# Design review: a minibinder for a Chloroflexota redoxin domain

The starting design is a 79-residue helical minibinder that rests its second and third helices mainly against loops of its target, a redoxin domain-containing protein from Chloroflexota. All structures and binding outcomes here are computed predictions, not measurements.

Target sequence: MQINQPAPDFELPDLEGSLHRLSDHRGRIVIVNFWSAECPHSERADGLILDWLQRWGERVELLSIASNRNDSAQSVEEASRNRSMPGVLMDADHVVADLYEAITTPHVFVIDGDGILRYRGAVDDVTFRQRTATRFFLEEAVDALLEGRSPALTETRAYGCAIVREI

Starting binder: NRAERLRRRIRRIVRRVRRYLEEQGLTPRSRRRFGYLALMNILEDIAETARTEEQLEAGLEFLQEQFARVGLHFNFDDQ

A model of the two together, with the target as the first chain:
Amino acid sequence: MQINQPAPDFELPDLEGSLHRLSDHRGRIVIVNFWSAECPHSERADGLILDWLQRWGERVELLSIASNRNDSAQSVEEASRNRSMPGVLMDADHVVADLYEAITTPHVFVIDGDGILRYRGAVDDVTFRQRTATRFFLEEAVDALLEGRSPALTETRAYGCAIVREI
Amino acid sequence: NRAERLRRRIRRIVRRVRRYLEEQGLTPRSRRRFGYLALMNILEDIAETARTEEQLEAGLEFLQEQFARVGLHFNFDDQ
């Protein structure tokens, strides 16, 4: 999977069993957000993303994906409710995480209205030692696309909780 | 001096972790490459940015939690 190439398509169920497909969102910028029920880094990212989505409006769509083998549907439902994160998609066998080469949560991918991957990496420059962000990579990438520009940074190093692929 | 001792400790930890991951079958081209990449991203951040023993220990604590998430256990307190 390469920057400025078509992002792989996928279809995943939400917690109610309804199917959601990436390619159904053509015409909008899509954020694919690999997400964990029990990860403080993922939880912190929720707050930032939800605030930005209020500003971006309907031009930007969020698909959050729970890919940990050890996350039950119940634990995902409880965490999504507690964190006000709507519509988390279930990838219990980490198939979509493998397809996107996601390694941690959060790990975000920005796909433009034509289905082209334009950014992948971290939400911001916070690491476990740097507790305050100085740059918001995801916001910068989405804002650039909304203004008709290419993102200045297209890839950053993802940090967070390792996605659990084996139990 | 203190800074030099810290850098030597970090380099030793990096070598020990790489060796351990190889022994467990985690390499950048293995079937378990995503676990390898997750752990190495954290370790490299520690190596690039830790300037005090306190910062190093905080990083190792988080790294140890991530070892558990990929099904591994590593003892950072090598004697």

On binder helix 2, F34 lies among target D98, E101, I103 and R165, binder E44 and E48 pair with target R157, and binder D45, I46 and T49 meet target T127, F128 and R129. On helix 3, binder F62, Q66 and R69 follow the target's stretch from G160 to V164. Replacements are always in the binder, and each variant is compared with the parent sequence, the best design up to that point.

## 1. R32E and Q66F

R32E with Q66F is predicted to be very harmful. In the parent sequence, loop residue R32 forms a salt bridge with target E166, and Q66 hydrogen-bonds to the backbone of target A162. The variant cannot be placed reliably on the target. Charge repulsion or a bulky ring unable to make that hydrogen bond could be responsible.

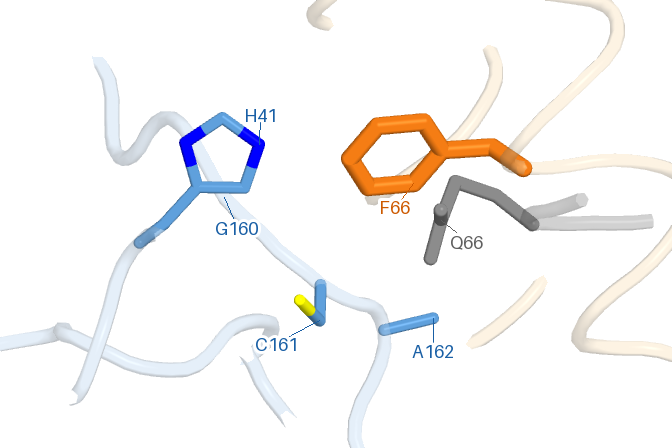
Q66F near target H41, G160, C161 and A162, with the old side chain gray, the new one orange and target residues blue. Throughout, dashed lines are the polar contacts of just the one model drawn; the description keeps to bonds found in a majority of the models.

## 2. E61R

E61R is predicted to be harmless. Neither side chain at this helix 3 position makes a lasting contact with the target, which probably explains why reversing the charge matters so little.

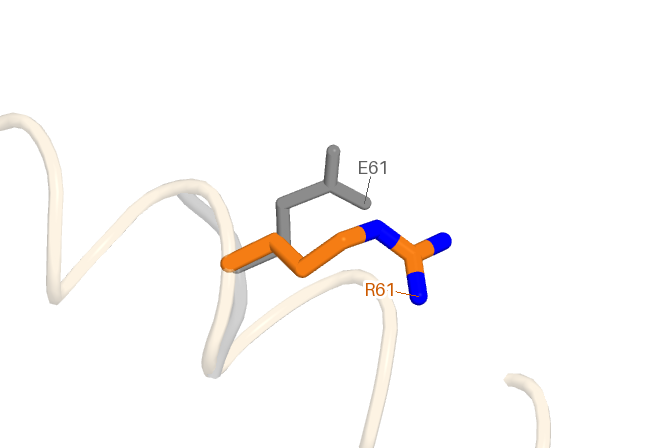
E61R, with no target residue close enough to draw.

## 3. D45T

D45T is predicted to be helpful. Threonine keeps the aspartate's contacts with target T127 and F128, reaches target Y159 and hydrogen-bonds to target R157. Binder A50 also comes against target F128. A small, uncharged side chain plausibly suits these aromatic surroundings better than a carboxylate. This variant becomes the parent sequence.

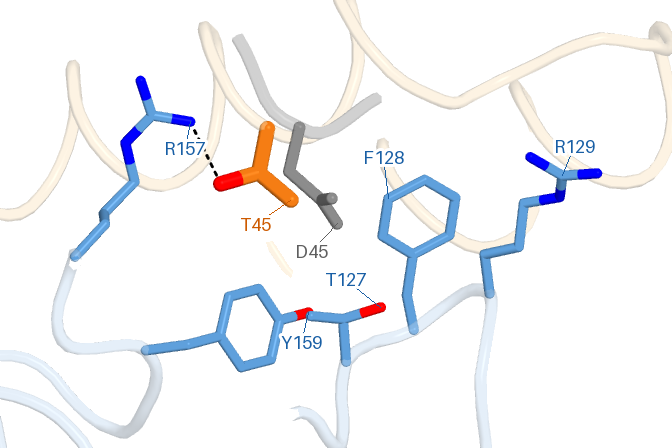
D45T beside target T127, F128, R129, R157 and Y159.

## 4. T49N and V70F

Together, T49N and V70F are predicted to be neutral. Asparagine preserves the backbone hydrogen bond to target R129 and adds contact with target F128. On helix 3, the ring at 70 rests against target A162 and V164, where valine only grazed the surface. Binder R32 loses its salt bridge, however, so gains and losses may cancel. Neither replacement is kept.

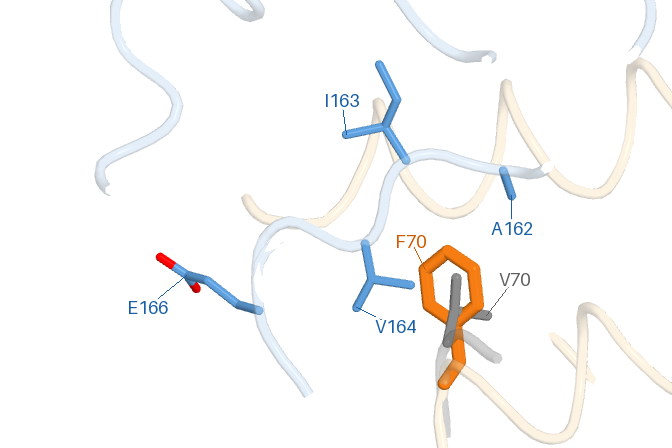
V70F beside target A162, I163, V164 and E166.

## 5. Q66N

The prediction for Q66N is that it is harmless. The shorter amide gives up contact with target C161 but still hydrogen-bonds to the backbone of target A162, which may be the more important job here. The parent sequence keeps Q66.

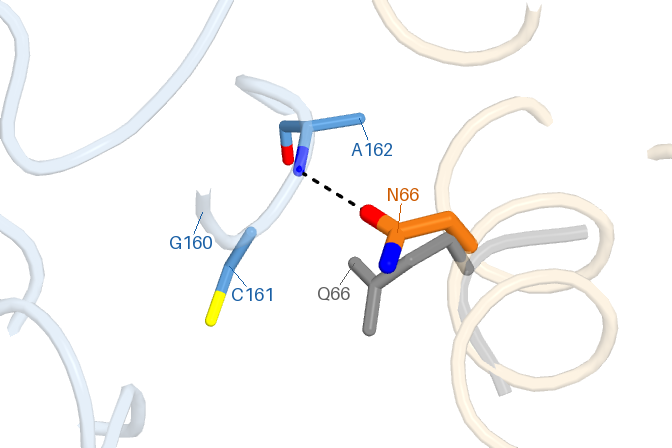
Q66N near target G160, C161 and A162.

## 6. Q55D and V70F

Combining Q55D with V70F is predicted to be neutral. On helix 3, aspartate turns a hydrogen bond with target R129 into a salt bridge, and F70 again meets target A162 and V164. Meanwhile binder F34 and L37 lose contact with target I103, perhaps offsetting those gains. The pair is not retained.

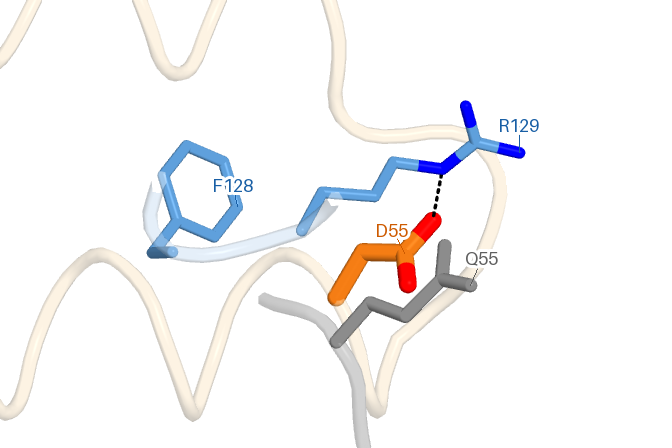
Q55D beside target F128 and R129.

## 7. I42K and A50T

I42K plus A50T is predicted to be severely harmful. In the parent sequence, I42 on helix 2 touches target Y159 and loop residue A50 touches target F128. The variant has no dependable modelled position. A charge at a hydrophobic contact or a branched side chain in a tight space could be the cause.

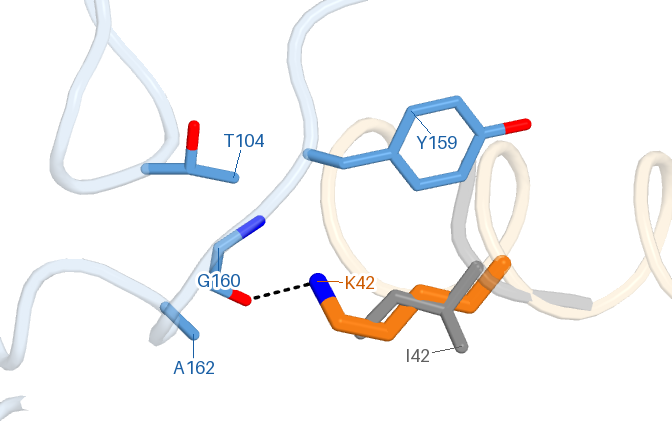
I42K near target T104, Y159, G160 and A162.

## 8. F34N and T45F

The pairing of F34N and T45F is predicted to be very harmful. Asparagine hydrogen-bonds to target D98 and still touches R165, but loses the ring's contacts with target E101 and I103. F45 stays among the threonine's neighbours without its hydrogen bond to target R157. Binder R32 and L37 also lose contacts, suggesting a loosened patch around position 34, though either replacement could be at fault.

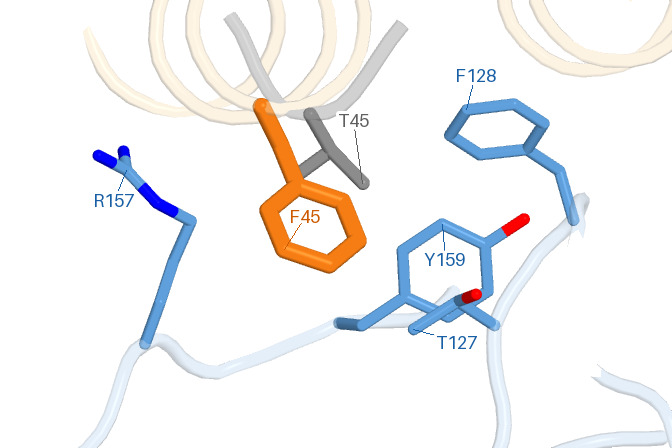
T45F among target T127, F128, R157 and Y159.

## 9. R31D and F62V

R31D with F62V is predicted to be harmless. Loop position 31 loses a salt bridge to target E166. Valine only brushes target F128 and Y159, whereas phenylalanine lay against target H41, Y159 and G160. The contacts do not explain why these losses cost so little. The parent sequence stands.

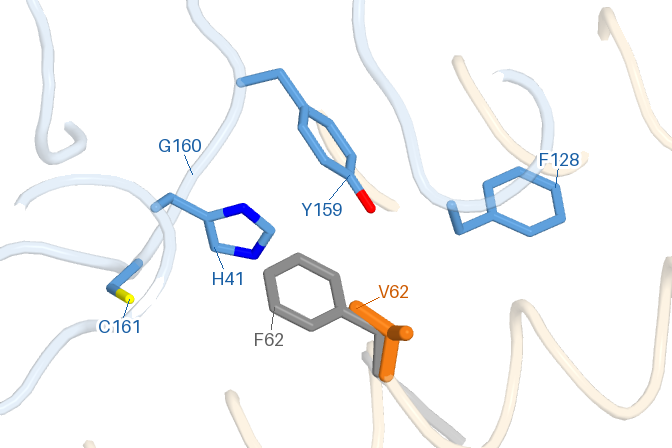
F62V near target H41, F128, Y159, G160 and C161.

## 10. F34Y and Q66R

F34Y and Q66R together are predicted to be strongly harmful. No reliable complex emerges, so their new contacts are unknown. Tyrosine adds a hydroxyl to the ring beside target I103, while arginine puts a long, charged side chain by target C161 and A162. Crowding at 66 would fit the Q66F variant and the tolerated Q66N, but neither large residue is tested alone.

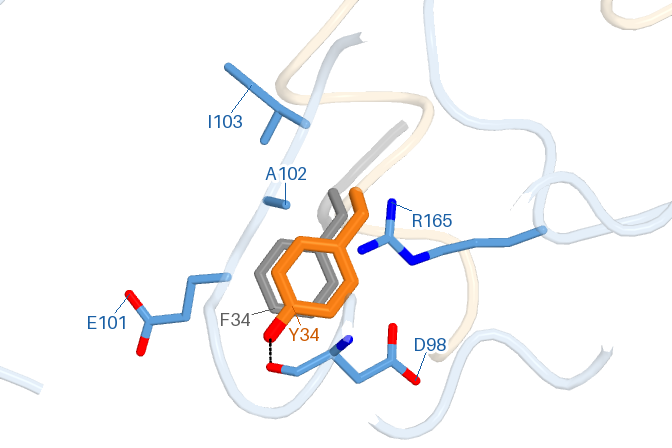
F34Y near target D98, E101, A102, I103 and R165.

## 11. R31H and A58F

A neutral result is predicted for R31H with A58F. Histidine drops the salt bridge to target E166, again suggesting that R31 is dispensable. On helix 3, F58 leans on target F128, which alanine hardly reached, but binder T45 and Q55 lose their hydrogen bonds to target R157 and R129. Neither replacement goes forward.

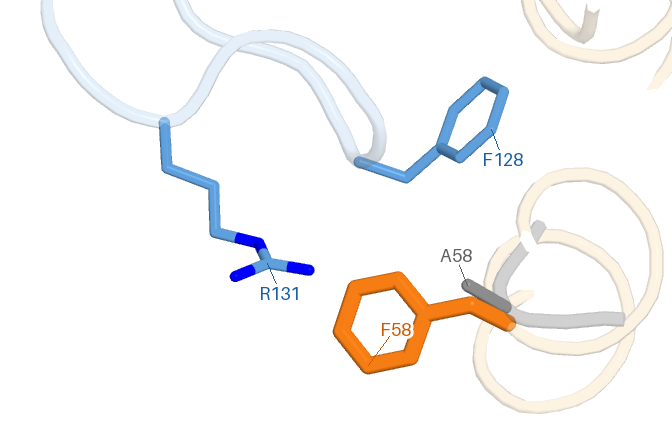
A58F near target F128 and R131.

## 12. F34M and I46V

F34M alongside I46V is predicted to be harmless. Methionine holds on to target E101 and R165, though not D98 or I103, and valine still meets target F128. Both remain hydrophobic, which may be enough at these helix 2 positions. The parent sequence is unchanged.

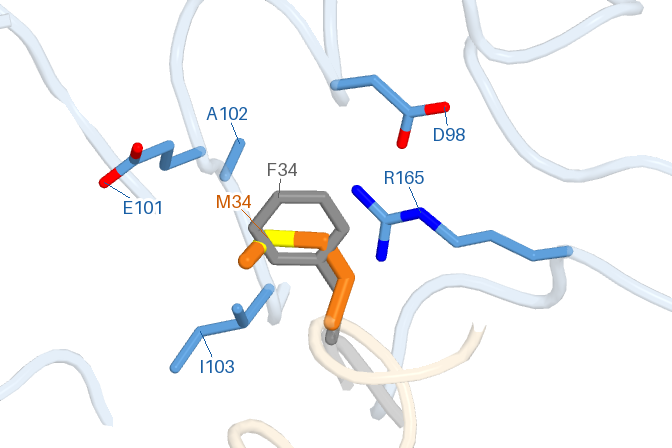
F34M near target D98, E101, A102, I103 and R165.

## 13. G59F

G59F is predicted to be harmful. Glycine on helix 3 scarcely reaches target F128, while the new ring contacts both T127 and F128. In exchange, binder I46 and A50 lose target F128, and binder T49 loses its backbone hydrogen bond to target R129. The ring seems to displace the contacts that already hold this loop.

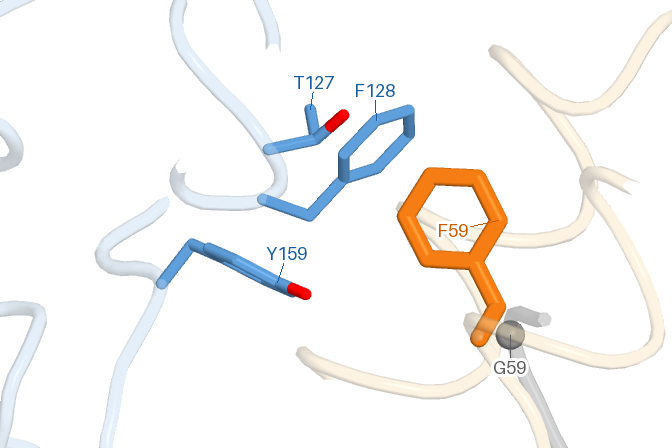
G59F beside target T127, F128 and Y159.

## 14. R51Q

R51Q is predicted to be neutral. Glutamine at this loop position touches and hydrogen-bonds to target R129, which arginine only skimmed. The extra contact brings no clear predicted benefit, and R51 stays.

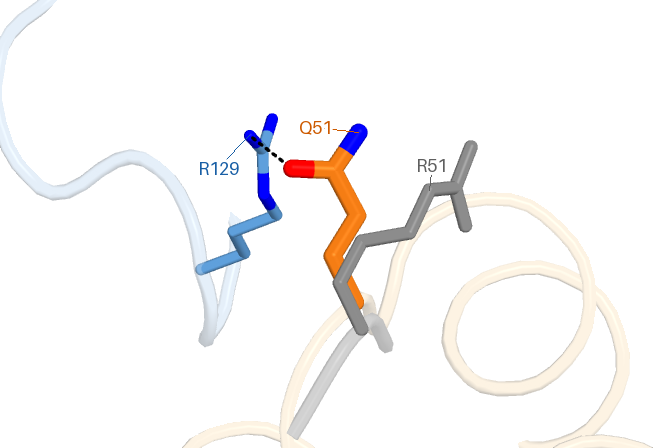
R51Q beside target R129.

## 15. T49E and F62Y

T49E with F62Y is predicted to be helpful. Glutamate keeps the backbone hydrogen bond to target R129, lies along target T127, F128 and R129, and hydrogen-bonds to T127. Tyrosine preserves the ring's contacts and adds hydrogen bonds to target H41 and the G160 backbone. Binder T45 loses its bond to target R157. Both replacements plausibly help by adding polar bonds to a close fit, but their shares cannot be separated. Both enter the parent sequence.

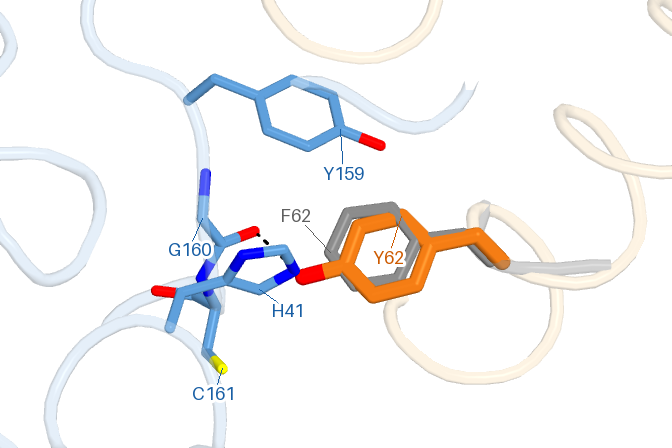
F62Y beside target H41, Y159, G160 and C161.

## 16. F34N and R69V

F34N combined with R69V is predicted to be very harmful. N34 makes only a hydrogen bond to target D98. On helix 3, R69 hydrogen-bonds to target S36, N68 and the backbones of E38 and A162, a network that valine can neither reach nor bond with. Both variants containing F34N fare badly, but this second loss prevents assigning the cause.

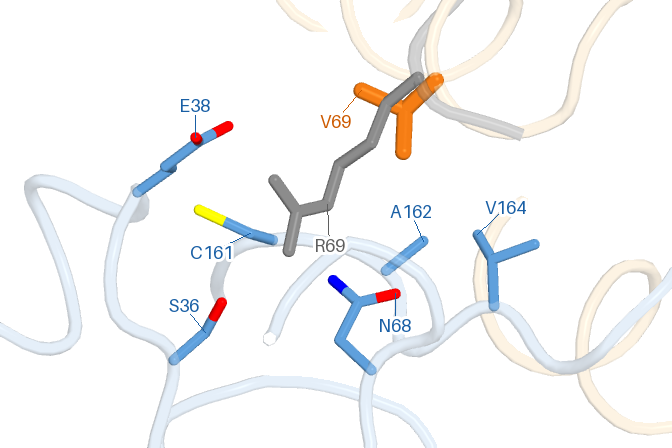
R69V near target S36, E38, N68, C161, A162 and V164.

## 17. F34H and E49A

The combination of F34H and E49A is predicted to be harmful. Histidine keeps the phenylalanine's neighbours and adds hydrogen bonds to target E101 and R165. Alanine still touches target F128 and R129 but loses T127 and the glutamate's hydrogen bonds, and binder R32 leaves target E166. The decline may reflect these losses, a more polar ring at 34, or both.

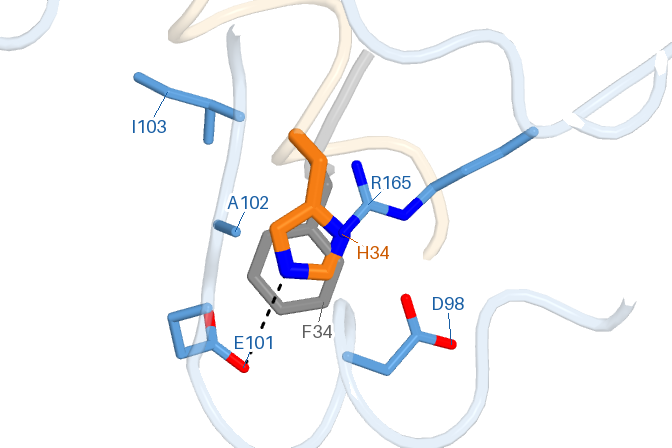
F34H among target D98, E101, A102, I103 and R165.

## 18. A50H

A50H is predicted to be harmful. Despite its size, histidine makes less contact with target F128 than alanine does. Binder Q55 loses its hydrogen bond to target R129 and binder Y62 loosens against target G160, while gains at binder R31, I42 and T45 evidently fail to compensate. This loop position seems to suit a small residue.

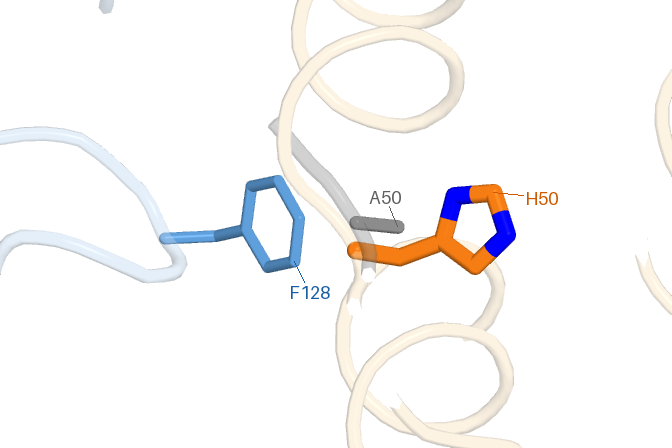
A50H beside target F128.

## The resulting design

The best design is variant 15, carrying D45T, T49E and F62Y. It is predicted to bind far better than the start, with a confidently modelled interface.

Final binder: NRAERLRRRIRRIVRRVRRYLEEQGLTPRSRRRFGYLALMNILETIAEEARTEEQLEAGLEYLQEQFARVGLHFNFDDQ

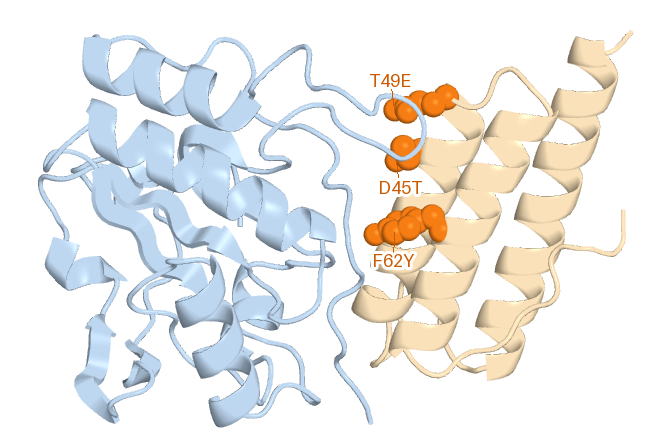
The final complex, with the target pale blue, the binder pale orange and side chains that differ from the start as orange spheres.

## What this target wants

Around the target's T127 to R129 loop, the predictions favor a close fit: threonine at binder 45, a modest hydrophobic residue at 46, alanine at 50 and glycine at 59. They also favor the pairing of binder E49, which bonds to that loop, with Y62, which bonds to target H41 and G160.

Elsewhere they favor a hydrophobic residue at binder 34, an amide at 66 for the target's A162 backbone, and arginine at 69, though the evidence against alternatives comes from paired replacements. Binder E44 and E48 pair with target R157 in both the starting and final designs but are untested.

The predictions disfavor bulk at binder 50 and 59 and, less certainly, large residues at 66, polar ones at 34 and lysine at 42. Binder positions 31, 51 and 61 appear tolerant, and extra contacts at 58 or 70 bring no predicted gain in the pairs tried.